Researcher: The target is acylphosphatase from the Terrabacteria group: MTEKRMRIIIEGRFQGMNFRYHTQQQAKKFGIGGFIRTLSDGRIEIDMQGTDEQIEQMLKWCQEEPHSSNIKTILYRYDEPTERYSDFKVR

The starting minibinder is: MSKEELKKVIEEGFEELLALLPEELRKKSIKAQEELEKKGKLGLAIVLYDPKNGRPMFVNKFNVDSIEEAKEKIKKSKKMVLKSLEENQ

The two are predicted to dock like this:
């Protein structure tokens, strides 16, 4: 069992939009655990854990149309795994 | 204003960033930029060492709309590159 963790920070123009809800739905579809939230500076944070394949699918989805048109910057990096997420939540 | 001029400014800035990077990050950044271009997006893709753990960290800046924005993003990316190299030496 080798799970990996990815932290993503997104700067863009989707405040008050359904982006976080769609991200949650997609994460559940791929079976990846974690959360998405809006930071105090308006950027979006995604913290997720799963297999290499799950993470790749989610990262690819984040950069696809139509939501990719609203994105200015994506910063992402692997980080040390943490406590297992049982679900994917909007925080 | 022209899309061709904006693309040239981005390309020149990308080359300046590559010149600052060690070979490992330069190769990764070139690959990341090629993937961004395959998607038809105007932007910058650069790879740095994560200051927290020294592992590769990907920074993609998409949908650059103006020459002024491109120059600002290039400037900020240079600062990130220099800081990353200083902290991971």
């Amino acid at each position: 069992m080798t799970e990996k963790r990815m932290r993503i920070i997104i700067e863009g123009r989707f405040q008050g939009m359904n982006f976080r809800y769609h991200t949650q739905q997609q994460a559940k579809k791929f079976g990846i655990g974690g959360f998405i939230r809006t930071l105090s500076d308006g950027r979006i944070e995604i913290d997720m854990q799963g297999t290499d394949e799950q993470i790749e699918q989610m990262l690819k989805w984040c950069q696809e149309e139509p939501h990719s048109s609203n994105i200015k910057t994506i910063l992402y990096r692997y980080d040390e795994p943490t406590e297992r997420y049982s679900d994917f939540k909007v925080r | 204003m022209s899309k061709e001029e904006l693309k040239k400014v981005i390309e020149e800035g990308f080359e300046e960033l590559l010149a600052l990077l060690p070979e490992e990050l330069r190769k990764k950044s070139i690959k990341a930029q090629e993937e961004l271009e395959k998607k038809g997006k105007l932007g910058l893709a650069i790879v740095l060492y994560d200051p927290k753990n020294g592992r590769p960290m990907f920074v993609n800046k998409f949908n650059v709309d103006s020459i002024e924005e491109a120059k600002e993003k290039i400037k900020k990316s240079k600062k990130m590159v220099l800081k990353s190299l200083e902290e991971n030496q």

Modeller: All the structures and binding effects here come from computation, not from experiment.

Researcher: What do the binder substitutions I30E and N63D do together?

Modeller: They rank lower, so the starting design remains the incumbent, the best so far. Binder Asn63, in a loop, hydrogen-bonds to the backbone of target Ser68 and Ile71, while Ile30, in the binder's second helix, has no lasting target contact. The variant has no reliable placement on the target, so either new negative charge could be responsible.

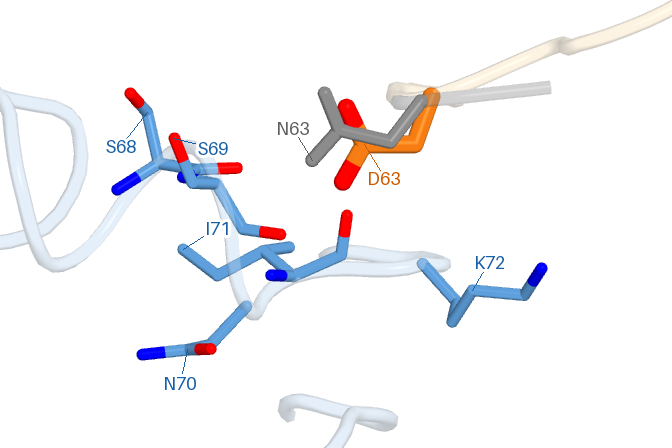
N63D beside target Ser68, Ile71 and Lys72, with the old side chain gray, the new one orange and target residues blue. Only one of the repeated predictions is pictured each time, with dashes for its possible hydrogen bonds; the description keeps to bonds found in a majority of the models.

Researcher: What if N63D comes with F62Y?

Modeller: That pair is predicted to be harmless, though the incumbent stays. On the binder's second strand, Phe62 rests against target Gln63, Ile71 and Ile74; tyrosine keeps the Ile71 packing and hydrogen-bonds to Gln63. Binder Asp63 trades its hydrogen bonds for a salt bridge to target Arg13, while binder Glu69 loses its bridge to target Lys72. Gains and losses may cancel.

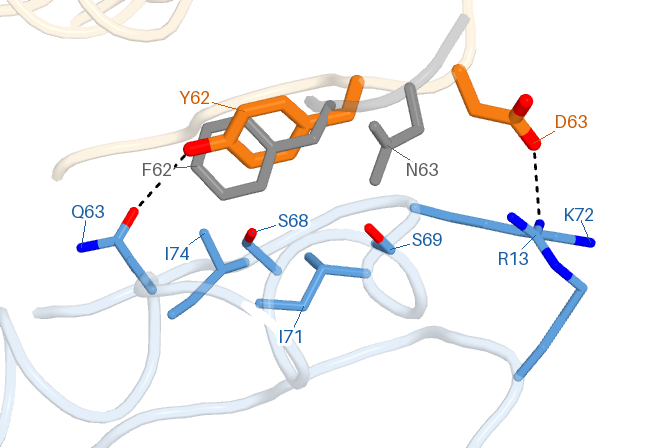
F62Y and N63D with target Arg13, Gln63, Ile71 and Lys72.

Researcher: How does P56Y fare?

Modeller: It is less likely to bind, by the model, and is dropped. Pro56, in the binder's second strand, only grazes target Arg77, and the variant's position is uncertain, so contacts explain little. Proline's restricted backbone may help shape this end of the strand.

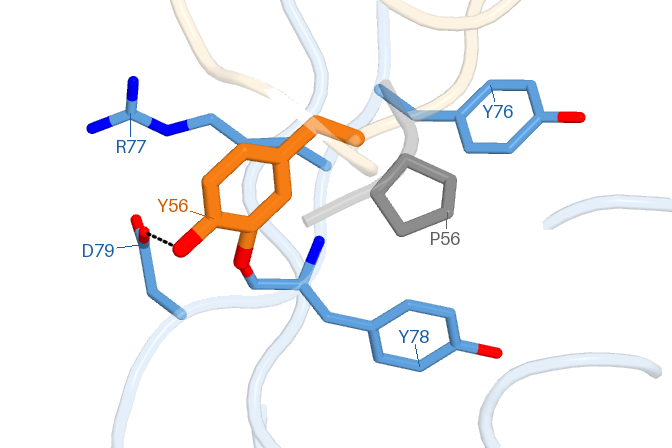
P56Y near target Tyr76, Arg77 and Tyr78.

Researcher: And N60I, farther along that strand?

Modeller: The modelled interaction gets stronger, and this becomes the incumbent. Binder Asn60 hydrogen-bonds to target Gln63. Isoleucine gives that up, keeps the backbone hydrogen bond to target Ile74, and adds packing against that residue. A nonpolar, beta-branched side chain generally favors strand geometry and plausibly suits this hydrophobic neighbor. An unfavorable approach between binder Lys52 and target Arg7 also disappears.

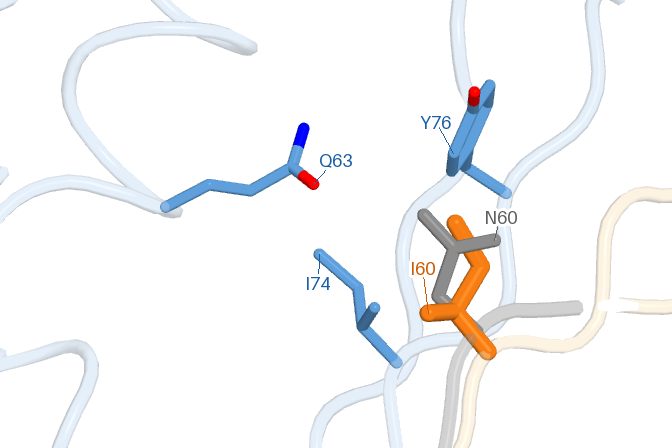
N60I with target Gln63, Ile74 and Tyr76.

Researcher: With Ile60 carried forward, what about Y49E and F58Y?

Modeller: They rank far lower and are discarded. Binder Phe58 pairs its backbone with target Tyr76 and lies against it, whereas Tyr49, on the binder's first strand, makes no persistent target contact. No dependable complex emerges. A charge replacing the ring at 49 might disturb the binder's fold, but this step cannot separate the substitutions.

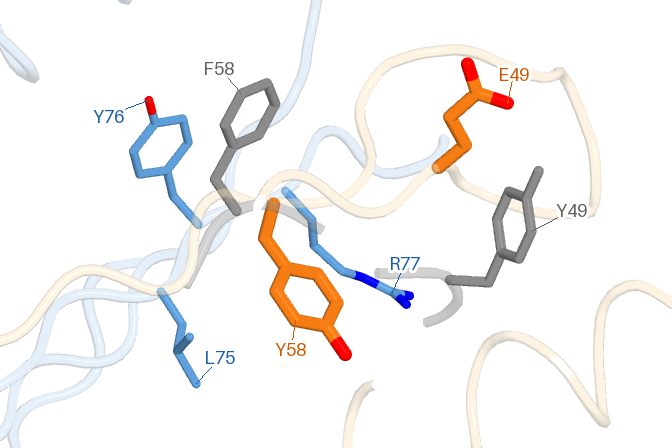
F58Y and Y49E with target Leu75, Tyr76 and Arg77.

Researcher: What happens with K61E and N63W?

Modeller: They are expected to hurt badly. In the incumbent, Lys61 brushes target Lys72 and Thr73, and Asn63 bonds to the target backbone at Ser68 and Ile71. Tryptophan may be too bulky to replace that small amide, although the variant's arrangement is unresolved and the charge reversal could contribute.

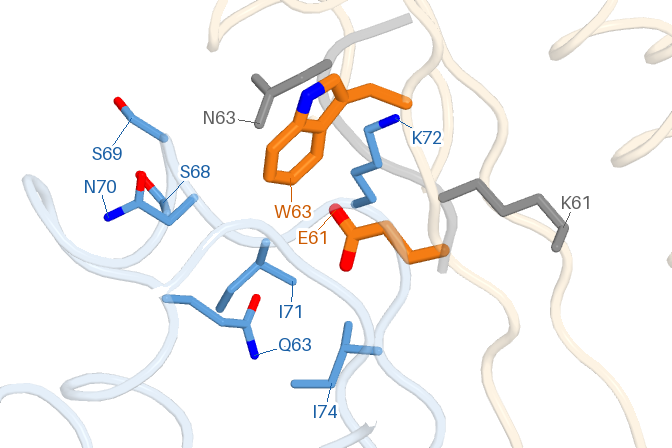
N63W and K61E near target Ser68, Ile71 and Lys72.

Researcher: And M57W with F58Y?

Modeller: The modelled interaction gets weaker, so neither is kept. Binder Met57 lies across target Leu75 and Arg77, next to the binder Phe58 contact with target Tyr76. A rigid indole may fit there less well than flexible methionine, but without a trustworthy structure neither substitution can be singled out.

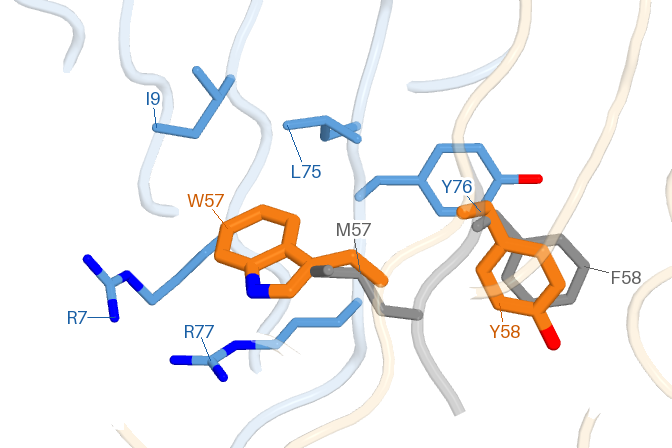
M57W and F58Y with target Leu75, Tyr76 and Arg77.

Researcher: How about R55Y with N63D?

Modeller: That variant is much less likely to bind, by the model, and has no clear placement. It removes the charge that binder Arg55 pairs with target Glu80, and the amide through which binder Asn63 can donate hydrogen bonds. Since N63D is tolerated beside F62Y, tyrosine at 55 is a suspect, though the backgrounds differ.

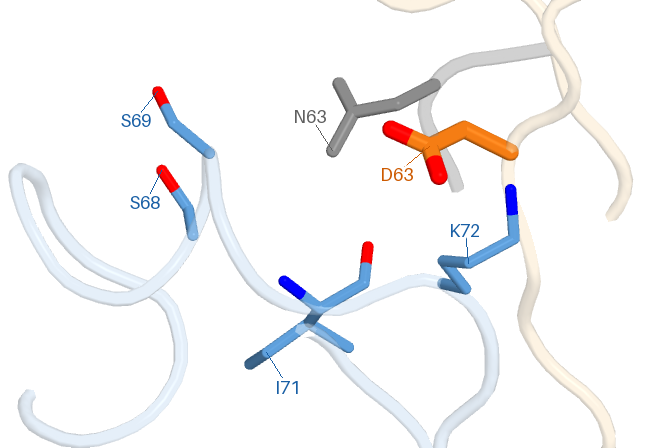
N63D with target Ser68, Ser69, Ile71 and Lys72.

Researcher: What do P56Q and I60N give?

Modeller: A far lower rank, with no reliable complex. Restoring asparagine at binder position 60 undoes a favorable substitution beside target Ile74. Replacing binder Pro56, which hardly reaches target Arg77, may add a cost by loosening the backbone.

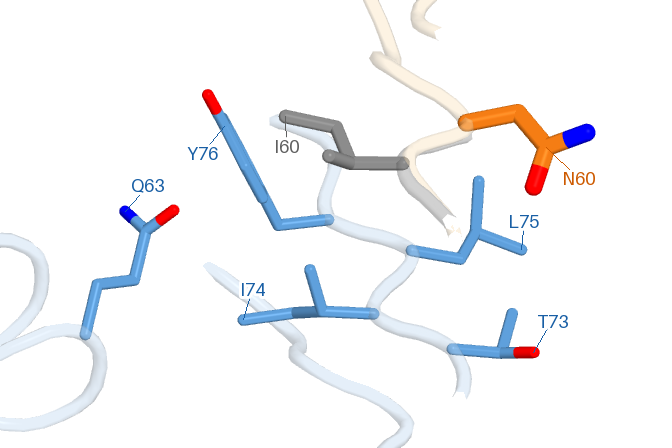
I60N among target Gln63, Thr73, Ile74 and Leu75.

Researcher: And I60N paired with N63D?

Modeller: This is predicted to be harmful, so Ile60 stays. Binder Asn60 regains its hydrogen bond to target Gln63 and still packs against target Ile74, so that packing alone cannot explain isoleucine's advantage. Binder Asp63 loses the bonds to the target backbone, perhaps because its carboxylate cannot donate them. Elsewhere, binder Met57 loses its packing with target Arg77, while binder Arg55 gains a salt bridge to target Asp79.

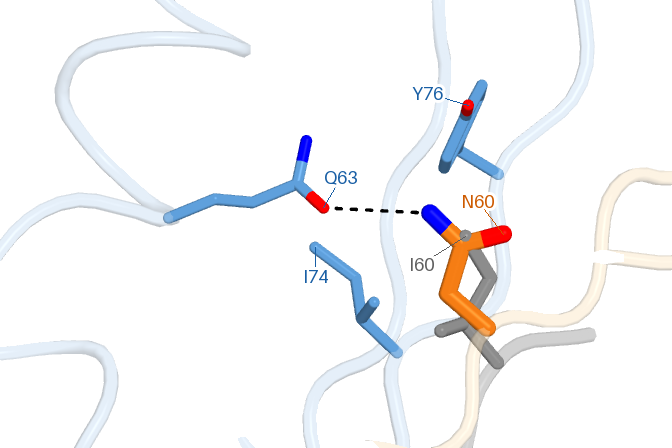
I60N with target Gln63, Ile74 and Tyr76.

Researcher: What about F62R and K79E?

Modeller: They rank about level with the incumbent, which is retained. Binder Arg62 keeps the backbone bond to target Lys72 and the packing against Ile71, but loses phenylalanine's contacts with target Gln63 and Ile74. Its long aliphatic stem may partly stand in for the ring. Position 79, in the binder's third helix, has no stable target contact either way.

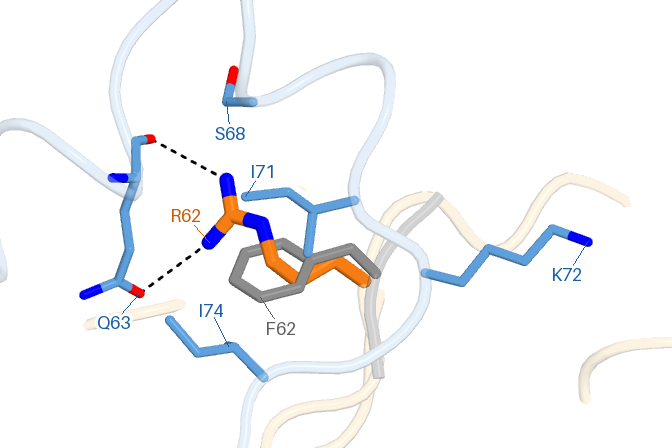
F62R with target Gln63, Ile71, Lys72 and Ile74.

Researcher: How do R55M and E69T compare?

Modeller: The modelled interaction is essentially unchanged, and they are not adopted. Binder Arg55 and Glu69 give up salt bridges to target Glu80 and Lys72, respectively. Methionine settles against target Tyr78 instead, while threonine finds no steady partner. Either the new packing compensates or those bridges contribute little.

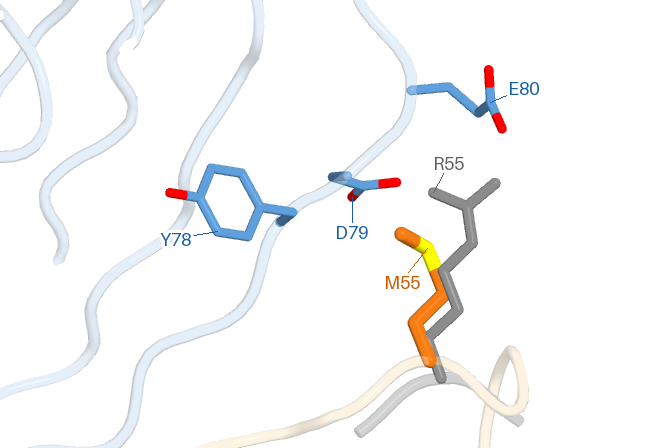
R55M with target Tyr78, Asp79 and Glu80.

Researcher: What does I60Y do alone?

Modeller: It is predicted to be very harmful. Binder Ile60 sits against target Ile74 where the two backbones pair, and with tyrosine no convincing bound arrangement appears. The likely reading is that this position accommodates a compact side chain much better than a long aromatic one.

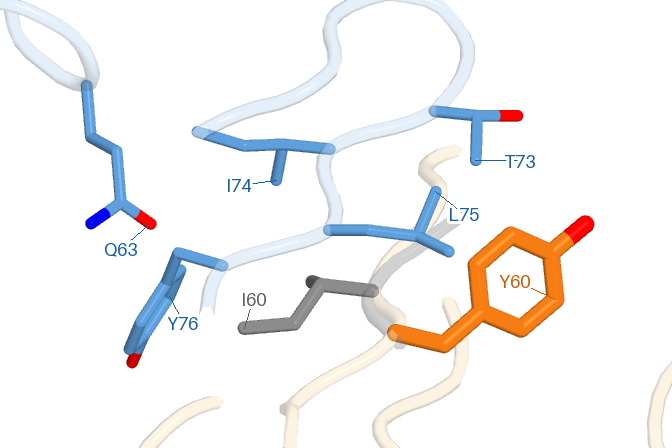
I60Y near target Gln63, Ile74 and Tyr76.

Researcher: And D50F with V59M?

Modeller: They rank far below the incumbent. Asp50, on the binder's first strand, forms a salt bridge with target Arg77, and binder Val59 leans on target Leu75. Phenylalanine cannot pair charges, and methionine is longer and less strand-favoring than valine. Either could matter, as the variant's geometry is uncertain.

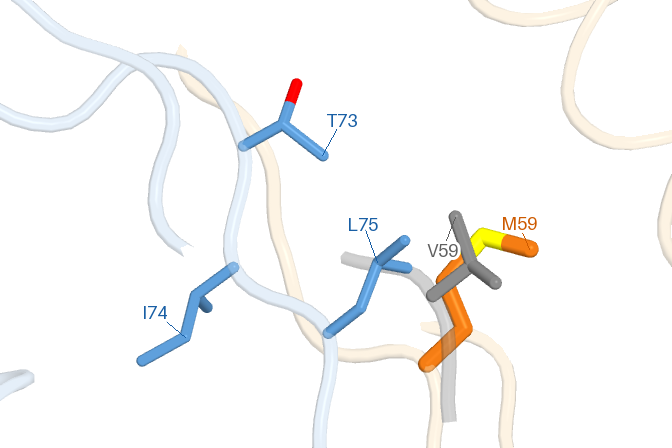
V59M with target Thr73, Ile74 and Leu75.

Researcher: What follows from R55G and F58L?

Modeller: The modelled interaction gets much weaker, with no dependable placement. Glycine removes the binder side chain that meets target Glu80 and makes the strand more flexible, while leucine replaces the ring lying against target Tyr76. Both could plausibly loosen the strand pairing.

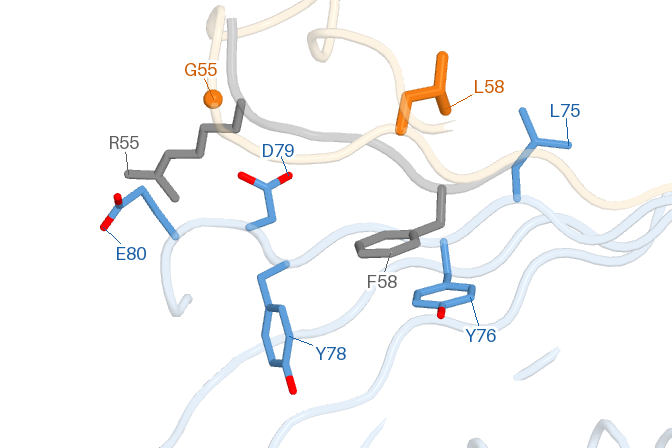
F58L and R55G, overlaid on the earlier design's pose, with target Tyr76, Tyr78 and Glu80.

Researcher: How about D50I and R55L?

Modeller: These are expected to hurt greatly. They remove the binder's charged partners for target Arg77 and Glu80 together, and the new contacts cannot be established. Because methionine is tolerated at 55 alongside E69T, losing Asp50 may be the larger cost, though no step isolates it.

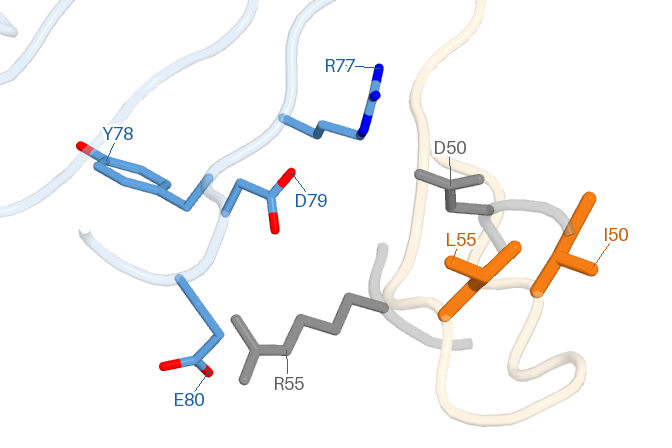
R55L and D50I, overlaid on the earlier design's pose, with target Arg77 and Glu80.

Researcher: What about A32L with F58Y?

Modeller: This pair ranks higher, and both join the incumbent. Binder Tyr58 keeps phenylalanine's backbone bond and packing with target Tyr76. From the binder's second helix, Leu32 just reaches that same target residue, where alanine has no steady contact. Leucine may fill space around the ring, but the contacts change too little to assign credit. The earlier losses involving F58Y may therefore reflect its partners.

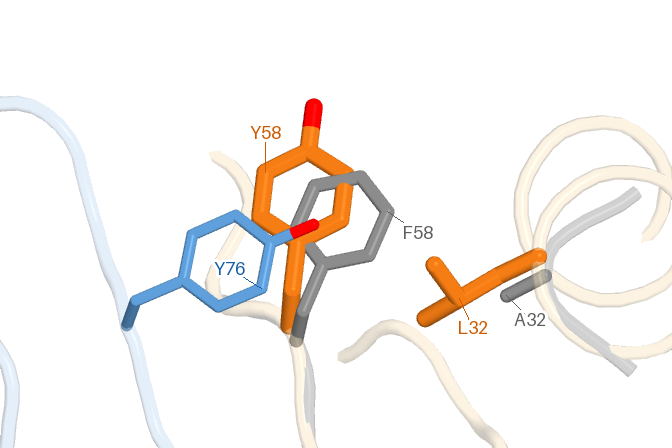
F58Y and A32L around target Tyr76.

Researcher: On that background, what do M57Q and I60T do?

Modeller: They make binding far less likely, by the model, and are dropped. Glutamine puts a polar amide where binder Met57 covers target Leu75 and Arg77. Threonine keeps beta branching opposite target Ile74 but is smaller and more polar. Reduced hydrophobicity along the strand is a reasonable inference, with no reliable structure to confirm it.

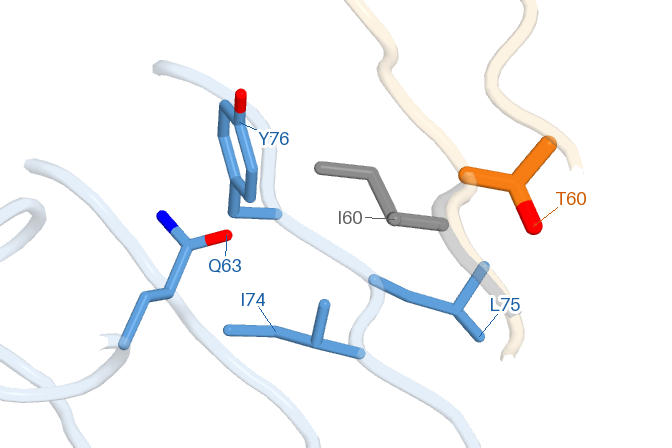
I60T with target Gln63, Ile74 and Leu75.

Researcher: And K61T with V64I?

Modeller: They are predicted to be helpful, and both are kept. Binder Thr61, like lysine, only skims target Lys72 and Thr73, while Ile64 in the binder's loop now grazes Lys72. That target lysine gains hydrogen bonds with the backbone of binder Phe62 and Asn63, plus a salt bridge with binder Glu69. Meanwhile, Asn63 lets go of target Ser68 and Ile71, and binder Lys52 no longer sits near target Arg7. Removing a nearby positive charge may help Lys72 settle, but neither substitution is isolated.

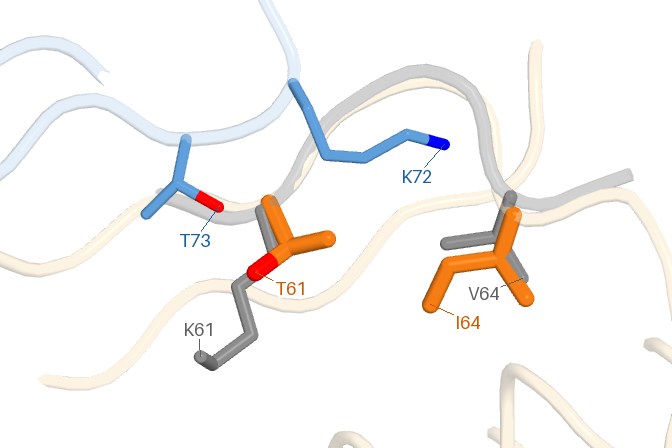
K61T and V64I beside target Lys72 and Thr73.

Researcher: Which design ranks highest overall?

Modeller: The one carrying A32L, F58Y, N60I, K61T and V64I, which ranks far above the start and has a confidently predicted interface: MSKEELKKVIEEGFEELLALLPEELRKKSIKLQEELEKKGKLGLAIVLYDPKNGRPMYVITFNIDSIEEAKEKIKKSKKMVLKSLEENQ

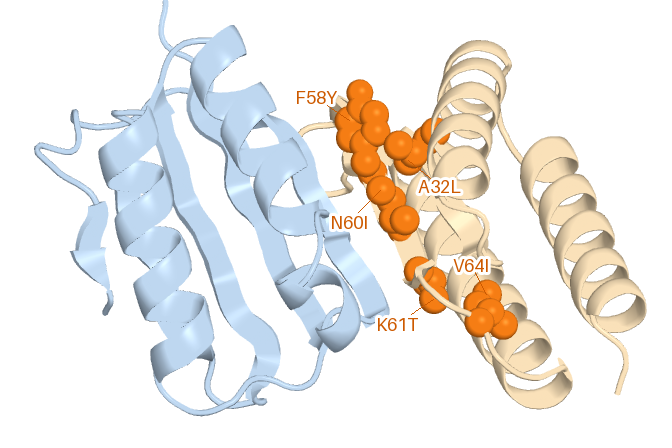
The final complex, with the target pale blue, the binder pale orange and side chains that differ from the start as orange spheres.

Researcher: What does this target want from a binder?

Modeller: The predictions favor a strand whose backbone pairs through binder positions 58, 60 and 62 with target Tyr76, Ile74 and Lys72. Its side chains are largely hydrophobic: methionine at 57 and valine at 59 over target Leu75, an aromatic ring at 58, and compact isoleucine at 60, the only gain traced to a single substitution. Position 62 appears more permissive, with phenylalanine, tyrosine and arginine all reaching target Ile71.

Around that strand, they favor binder Asp50 facing target Arg77, arginine or methionine at 55, and proline at 56. Leu32 is favored together with Tyr58, and Thr61 together with Ile64. The clearest thing to avoid is tyrosine at 56 or 60. Paired substitutions also caution against tryptophan at 57 or 63, polar replacements at 57 and 60, nonpolar ones at 50, glycine at 55, and negative charges at 30 or 49.